Mutating a minibinder against a DoxX family protein

The target is a DoxX family protein from Corynebacterium: MTTSTDTVRTAVWASVFGGAGVLHFAVRPFYDTLVPEQLPGEAKYWTWGSGVLEFALAAAIANPGTRKKAARPAAAFLLGVLPGNVKMALDWQKDDRKSPALKAGGWARVALQFPMIASVLRVGQADHH

The starting binder is: PEELEELFEKLVKLWFKLMFKSLKKVIENPDDDEDNDEPYFGAQLTVEIGAFLLAFYEIVSSQ

In silico complex, binder last:
């Protein structure tokens, strides 16, 4: 049933972005380590800014009037944070203190980004308006 | 096909419980000065697993 799937898709993605937004503020120092060194400015501003953007995306996805319009910005956001995830995976790969499982987890996280981008593009697409 | 959909719905419901529990734990126990980042990566991954579950279901169900 397409309506049930759209409801679950909406709930999942709104919760993912909302949860990520909460984490960006609750554990900012962890997220600061993900900000590529090549970016200008202090890492904390990038972390706070992306957290705010994630809350905005969560709200846009939760709202039926903006849900379809949020799909492409959400996908663009996921693509935009991919360099940070790659940085983490590379840093962890070189860190002898990280277990082999964590090193693999870092690269798995990078790989998972691509199916997630494909999934988020589907949000709001079953709307019949 | 119907078994897959039921399993997916059960997994999503379980995921919501785990995600909110993980978020509550982090909110109640923030530690900005802790050197160990593994628990915080775990919380981020827990939140994102819902998106992976959905993406996986979309792939296998669209065939």
């Amino acid at each position: 049933m397409t309506t049930s799937t759209d409801t679950v898709r909406t709930a999942v993605w709104a919760s993912v972005f909302g949860g990520a937004g909460v984490l960006h503020f609750a554990v900012r120092p962890f997220y600061d380590t993900l900000v590529p060194e090549q970016l200008p400015g202090e890492a904390k501003y990038w972390t706070w800014g992306s957290g705010v953007l994630e809350f905005a995306l969560a709200a846009a996805i939760a709202n039926p009037g903006t849900r379809k319009k949020a799909a492409r910005p959400a996908a663009a956001f996921l693509l935009g944070v991919l360099p940070g995830n790659v940085k983490m995976a590379l840093d962890w790969q070189k860190d002898d203190r990280k277990s082999p499982a964590l090193k693999a987890g870092g690269w798995a996280r990078v790989a998972l980004q691509f199916p997630m981008i494909a999934s988020v593009l589907r949000v709001g697409q079953a709307d019949h308006h | 096909p119907e078994e897959l959909e039921e399993l997916f719905e059960k997994l999503v419901k379980l995921w919501f419980k785990l995600m909110f529990k993980s978020l509550k734990k982090v909110i109640e126990n923030p530690d900005d000065d802790e050197d160990n980042d593994e628990p915080y990566f775990g919380a981020q991954l827990t939140v994102e697993i819902g998106a992976f579950l959905l993406a996986f279901y979309e792939i296998v169900s669209s065939q």

All structures and binding effects described here are computed, and none has been measured.

1. How does Leu45Val + Leu54Ser + Ala55Ile compare with the parent, the best design so far? It ranks far lower, with no reliable bound structure. In the parent's second helix, Leu54 lies against target Arg9 and Val12, Ala55 meets target Pro115, and Leu45 has no lasting partner. Small, polar serine probably cannot replace the leucine's packing, though the three mutations are not tested separately.

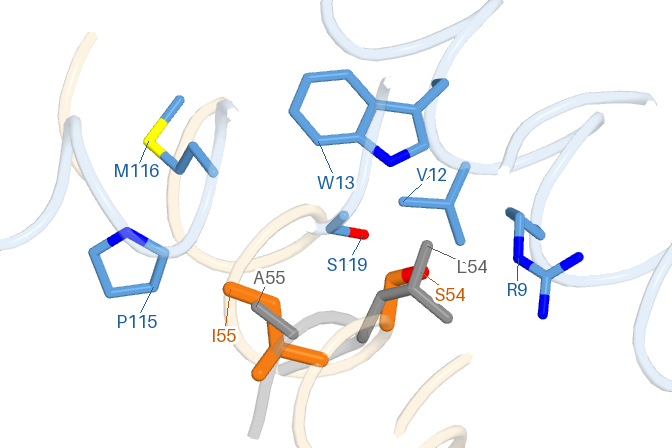
Leu54Ser and Ala55Ile, with old side chains gray, new ones orange, and target Arg9, Val12, Trp13, Pro115, Met116 and Ser119 blue. Each close-up shows one of several predicted models, with close polar atoms joined by dashes; some don't hold up in repeat predictions, and the text doesn't count them.

2. What does Ala51Tyr + Leu54Gln do? The predicted effect is strongly negative, and the binder's placement becomes uncertain. Binder Ala51, a turn from Leu54, fits against target Trp13 and Met116. A tyrosine ring may be too large there, while glutamine brings a polar amide to the leucine's largely hydrophobic contact.

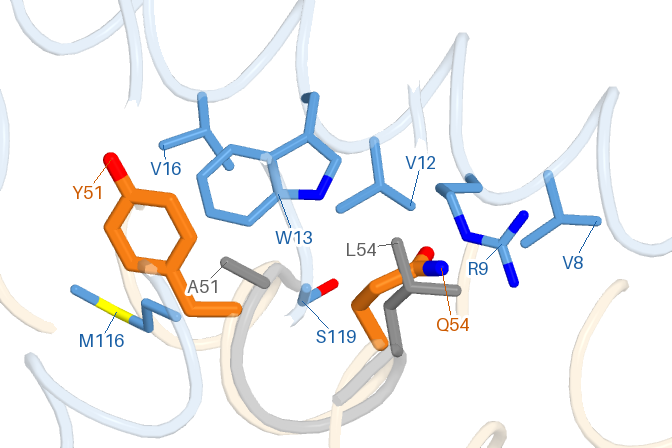
Ala51Tyr and Leu54Gln beside target Arg9, Val12, Trp13 and Met116.

3. Where does Pro30Ala + Glu34Ser rank? About level with the parent, which is retained. Neither original residue, late in the first helix, holds a steady contact with the target. Ala30 only grazes target Ala26 and Ser34 finds no partner, consistent with an interface that hardly changes.

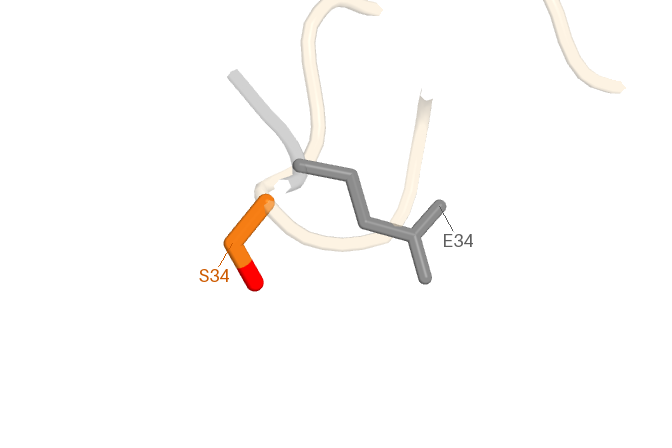
Glu34Ser, with no target residue near enough to draw.

4. What follows from Phe8Ser + Glu38Tyr? The candidate ranks far lower and yields no dependable complex. In the parent, Phe8 of the first helix covers target Val8, and Glu38 of the second rests on target Leu102. Losing the phenyl ring may uncover a hydrophobic patch, or tyrosine may fit poorly in place of glutamate.

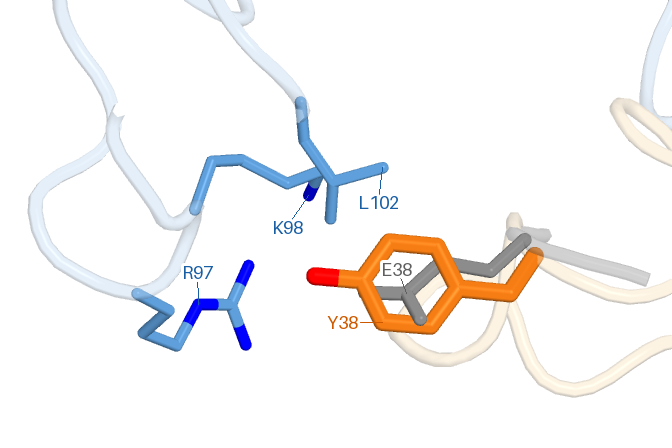
Glu38Tyr near target Arg97, Lys98 and Leu102.

5. How does Trp15Ser + Met19Asn + Glu38Arg fare? The modelled interaction gets much weaker, and no binding arrangement can be trusted. On the parent's first helix, Trp15 spans target Val12, Ser15 and Val16, with Met19 also against target Ser15. Smaller polar residues would give up much of that surface, although the charge reversal at binder position 38 may contribute too.

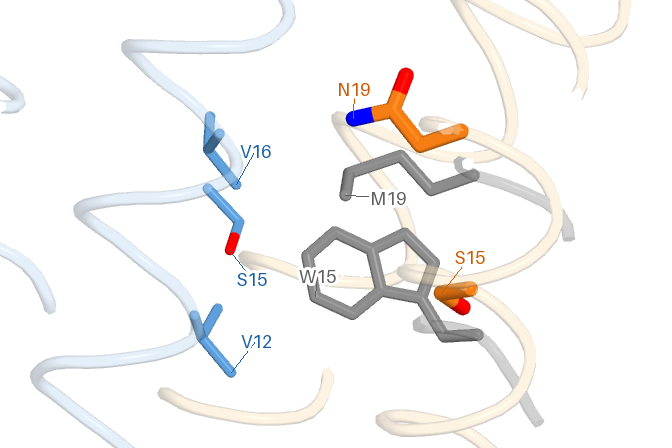
Trp15Ser and Met19Asn, laid onto the parent's pose, with target Val12, Ser15 and Val16.

6. What is the predicted effect of Ala51Leu + Phe52Tyr? It is negative. Both second-helix residues keep their partners, while Leu51 adds target Val16 and Tyr52 adds target Met116. Elsewhere, however, binder Val26, Val47 and Ala55 lose their respective contacts with target Leu23, Gly19 and Pro115. The extra bulk may prop the surfaces apart, so that local gains cost packing further away.

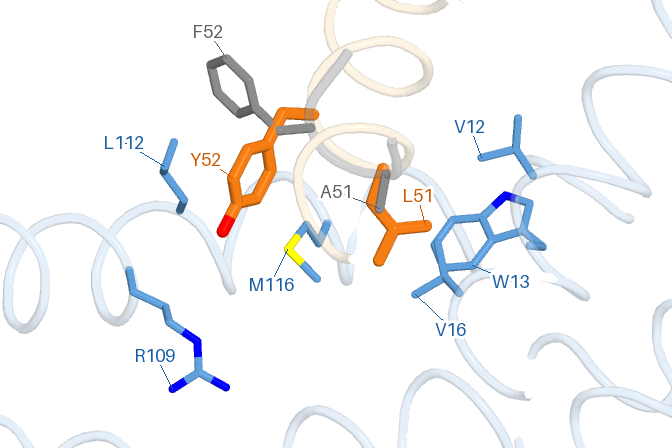
Ala51Leu and Phe52Tyr among target Trp13, Val16, Leu112 and Met116.

7. How does Glu9Lys + Asp33Tyr + Glu34Ser compare? It ranks higher and becomes the parent. Direct contacts explain little: Lys9 brushes target Ser4 as glutamate did, and binder positions 33 and 34 still lack steady partners. Nearby on the first helix, Glu5 gains a hydrogen bond to target Ser4. Removing negative charge from an acidic binder might help, but no single mutation can be credited.

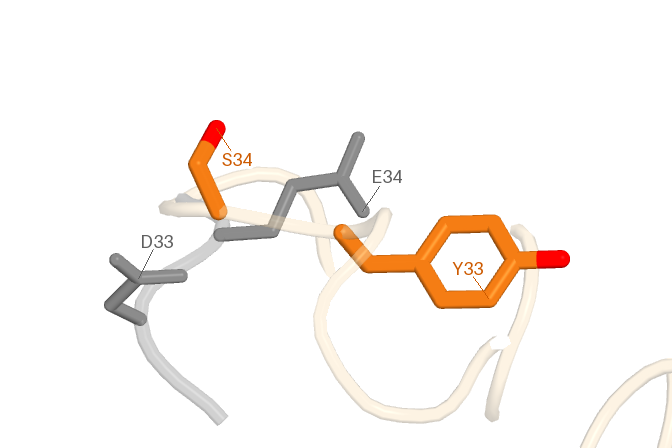
Asp33Tyr and Glu34Ser, with the old binder laid onto the new pose and no target residue close enough to show.

8. What happens with Lys9Glu + Glu58Asp? The candidate ranks far lower. Glu9 only skims target Ser4 and Val8, and binder Glu5 loses its hydrogen bond. Near the end of the second helix, Asp58 keeps the salt bridge to target Arg9 and the hydrogen bond to Ser119, and even adds a bridge to Arg122. Being a methylene shorter, though, may explain why it stops packing against that serine. Either mutation could matter, and these modest changes hardly account for so large a drop.

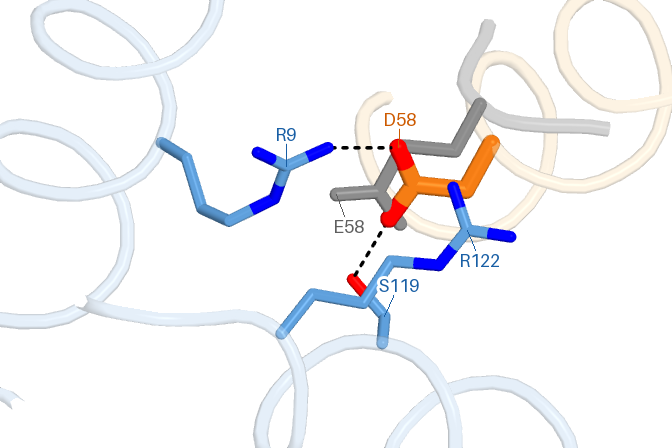
Glu58Asp with target Arg9, Ser119 and Arg122.

9. Where does Ala51Leu + Ala55Gly rank? Far below the parent, without a credible bound structure. The parent's alanines sit against target Trp13, Met116 and Pro115. Leucine may crowd the interface, as suspected in candidate 6, while glycine removes the methyl group facing the proline and tends to destabilize helices.

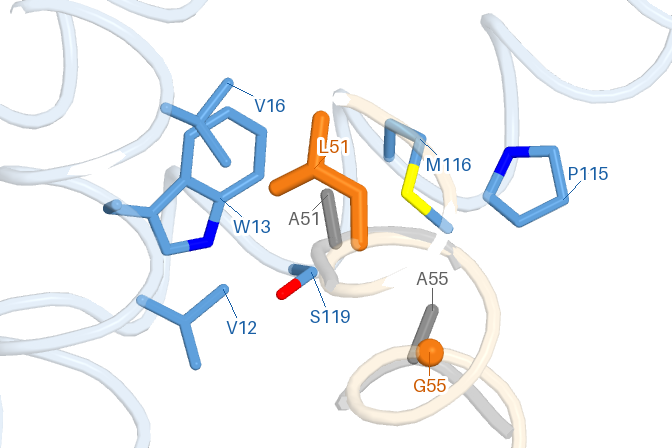
Ala51Leu and Ala55Gly facing target Trp13, Val16, Pro115 and Met116.

10. What does Leu23Ile + Ile27Phe + Asp37Ile do to the modelled interaction? It weakens it. On the first helix, Phe27 adds target Ala26 to its contact with Val22, but Ile23 only grazes the surface where leucine lay against target Gly19 and Leu23. On the second, Ile37 keeps target Phe30 yet loses the aspartate's hydrogen bond to Trp92 and salt bridge to Lys98, which a hydrocarbon cannot form. Binder Glu38 picks up that lysine, apparently without making up for the losses.

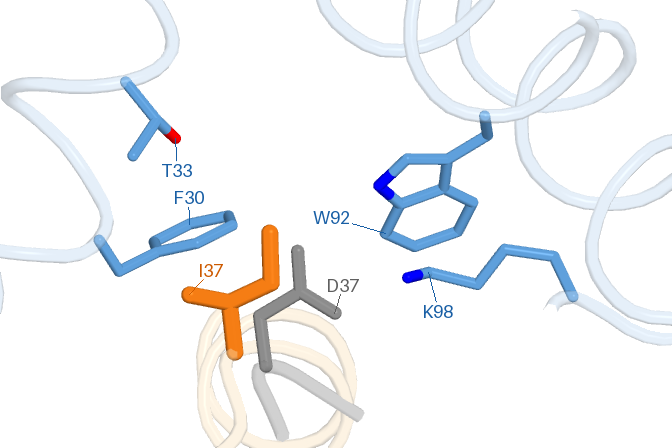
Asp37Ile near target Phe30, Trp92 and Lys98.

11. How does Leu23Tyr + Gln44Ser + Val47Ile fare? It ranks much lower, and its position on the target is unresolved. In the parent, Leu23 and Val47 converge from the two helices on target Gly19, while Gln44 hydrogen-bonds to target Tyr31. Glycine lets helices approach closely, so larger side chains may clash there, and serine may be too short to reach the target's tyrosine.

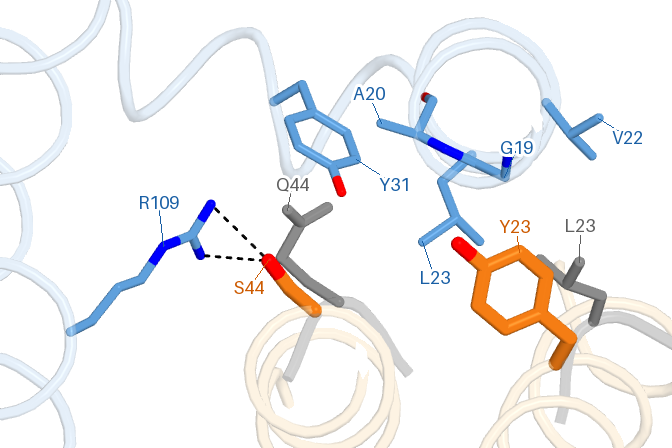
Leu23Tyr and Gln44Ser around target Gly19, Leu23 and Tyr31.

12. What comes of Leu23Tyr + Phe41Ala + Glu48Trp? A large negative predicted effect, again with no reliable complex. Along the parent's second helix, Phe41 nestles against target Met88, Trp92 and Arg109, and Glu48 forms a salt bridge with that arginine. Alanine removes the ring, and tryptophan replaces the charge with bulk. Both are plausible costs, but Leu23Tyr, shared with candidate 11, could also be responsible.

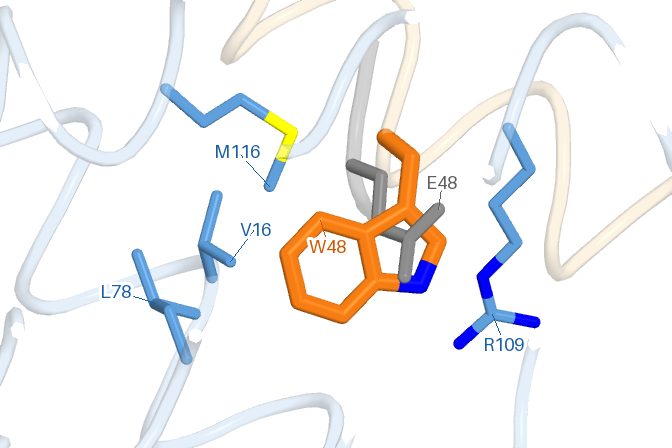
Glu48Trp beside target Val16, Leu78, Arg109 and Met116.

13. What happens with Pro30Ala + Tyr40Ala? The modelled interaction gets stronger, and both mutations are carried forward. Ala40, early in the second helix, keeps target Phe30 but gives up Val27. Binder Tyr33 now settles on that valine, Ala30 lightly touches it, and Ser34 meets target Pro29. Removing the ring may let the end of the first helix move in. Pro30Ala was part of the neutral candidate 3, which points toward Tyr40Ala, but the background differs.

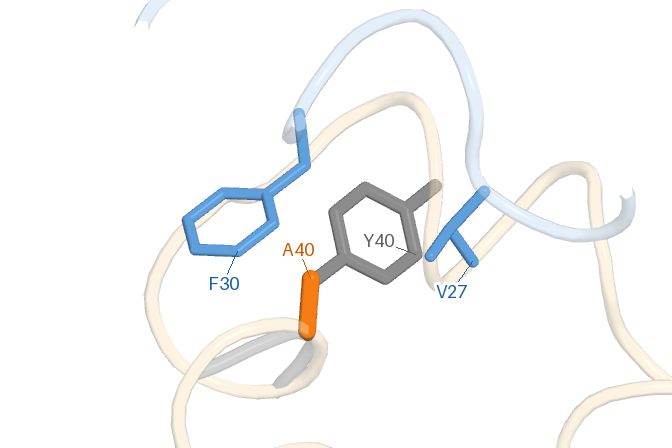
Tyr40Ala next to target Val27 and Phe30.

14. Where does Phe8Leu + Leu45Gln + Glu58Asp rank? Lower than the parent. Leu8 scarcely reaches target Val8, which phenylalanine covered, and Gln45 stays at the fringe of target Arg109, as leucine did. Asp58 retains its salt bridges and hydrogen bond but again loses packing with target Ser119. Shortening side chains at both ends of the binder probably loosens the fit.

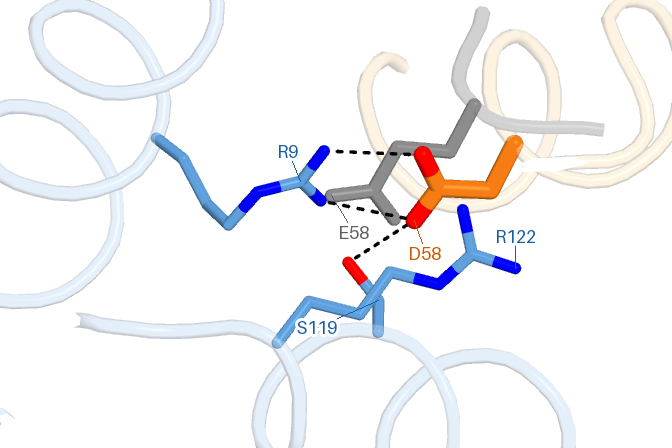
Glu58Asp facing target Arg9, Ser119 and Arg122.

15. What does Phe16Tyr + Phe52Leu + Ala55Ile do? Its predicted effect is negative. On the first helix, Tyr16 hydrogen-bonds to target Ser15 and the Ala11 backbone, but loses the phenylalanine's packing against target Ala11 and Val12. Leu52 keeps target Leu112, and Ile55 extends from target Pro115 to Met116 and Ser119. The new hydrogen bonds may not repay the cost of burying a hydroxyl, though the contacts do not single out a cause.

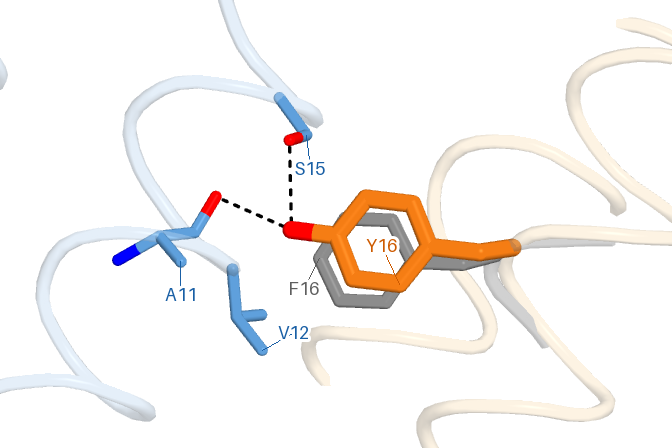
Phe16Tyr with target Ala11, Val12 and Ser15.

16. How does Phe16Tyr + Leu45Met + Glu58Asp compare? The modelled interaction is weaker. Met45 reaches target Arg109 more fully than leucine, but Tyr16 again trades nonpolar contact for hydrogen bonds, and Asp58 again stops packing against target Ser119. Binder Gln63 also lets go of target Thr5 and Arg9. Every candidate containing Tyr16 or Asp58 ranks lower, which casts suspicion on both without isolating either.

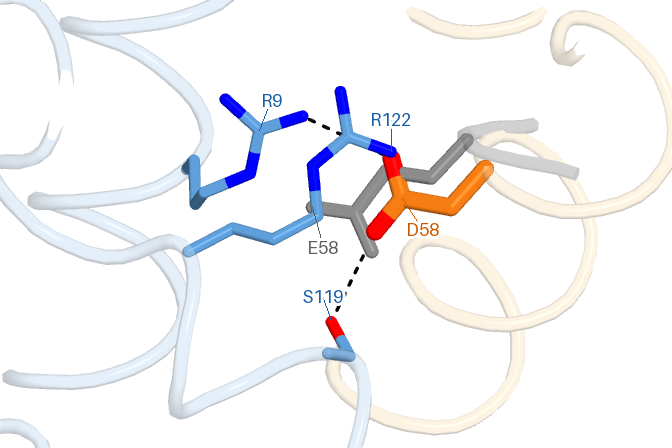
Glu58Asp alongside target Arg9, Ser119 and Arg122.

17. What follows from Met19Leu + Glu28Lys + Ala55Ile? The candidate ranks higher and replaces the parent. On the first helix, Leu19 touches target Ser15 more lightly than methionine did, and position 28 still has no steady partner. Ile55 covers target Met116 as well as Pro115, while binder Gln44 regains its hydrogen bond to target Tyr31 and binder Phe52 returns to the same methionine. Fuller hydrophobic packing is a plausible benefit. However, Ala55Ile also occurs in the lower-ranking candidates 1 and 15, so the accompanying mutations matter.

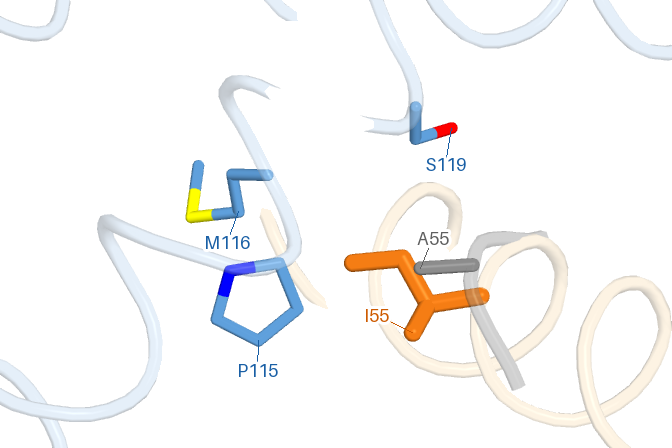
Ala55Ile against target Pro115, Met116 and Ser119.

Candidate 17 is the best design overall and ranks far above the start. It carries Glu9Lys + Met19Leu + Glu28Lys + Pro30Ala + Asp33Tyr + Glu34Ser + Tyr40Ala + Ala55Ile, giving: PEELEELFKKLVKLWFKLLFKSLKKVIKNADDYSDNDEPAFGAQLTVEIGAFLLIFYEIVSSQ

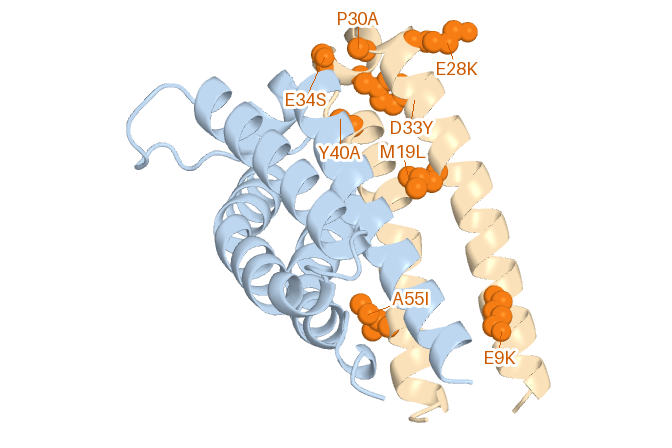
The final complex, with the target pale blue, the binder pale orange and side chains that differ from the start as orange spheres.

Against this target, the predictions favor a two-helix binder with a closely fitted hydrophobic face. Binder Phe8, Trp15, Phe16, Leu23, Val47 and Leu54 cover the target helix from Val8 to Leu23. Binder Phe41 sets a ring against target Met88 and Trp92, while binder Phe52 and Ile55 cover target Leu112, Pro115 and Met116. Alanine appears to suit binder positions 40 and 51, and the less acidic first helix brings Tyr33 and Ser34 to target Val27 and Pro29.

The favored polar residues have specific partners: binder Asp37 with target Trp92 and Lys98, binder Gln44 with target Tyr31, binder Glu48 with target Arg109, and binder Glu58 with target Arg9 and Ser119. Because the mutations come in groups, individual preferences remain inferences. With that caution, the predictions argue against making the binder's hydrophobic anchors small or polar, adding bulk at 23 or 51, adding a hydroxyl at 16, removing the charge at 37 or 48, and shortening Glu58.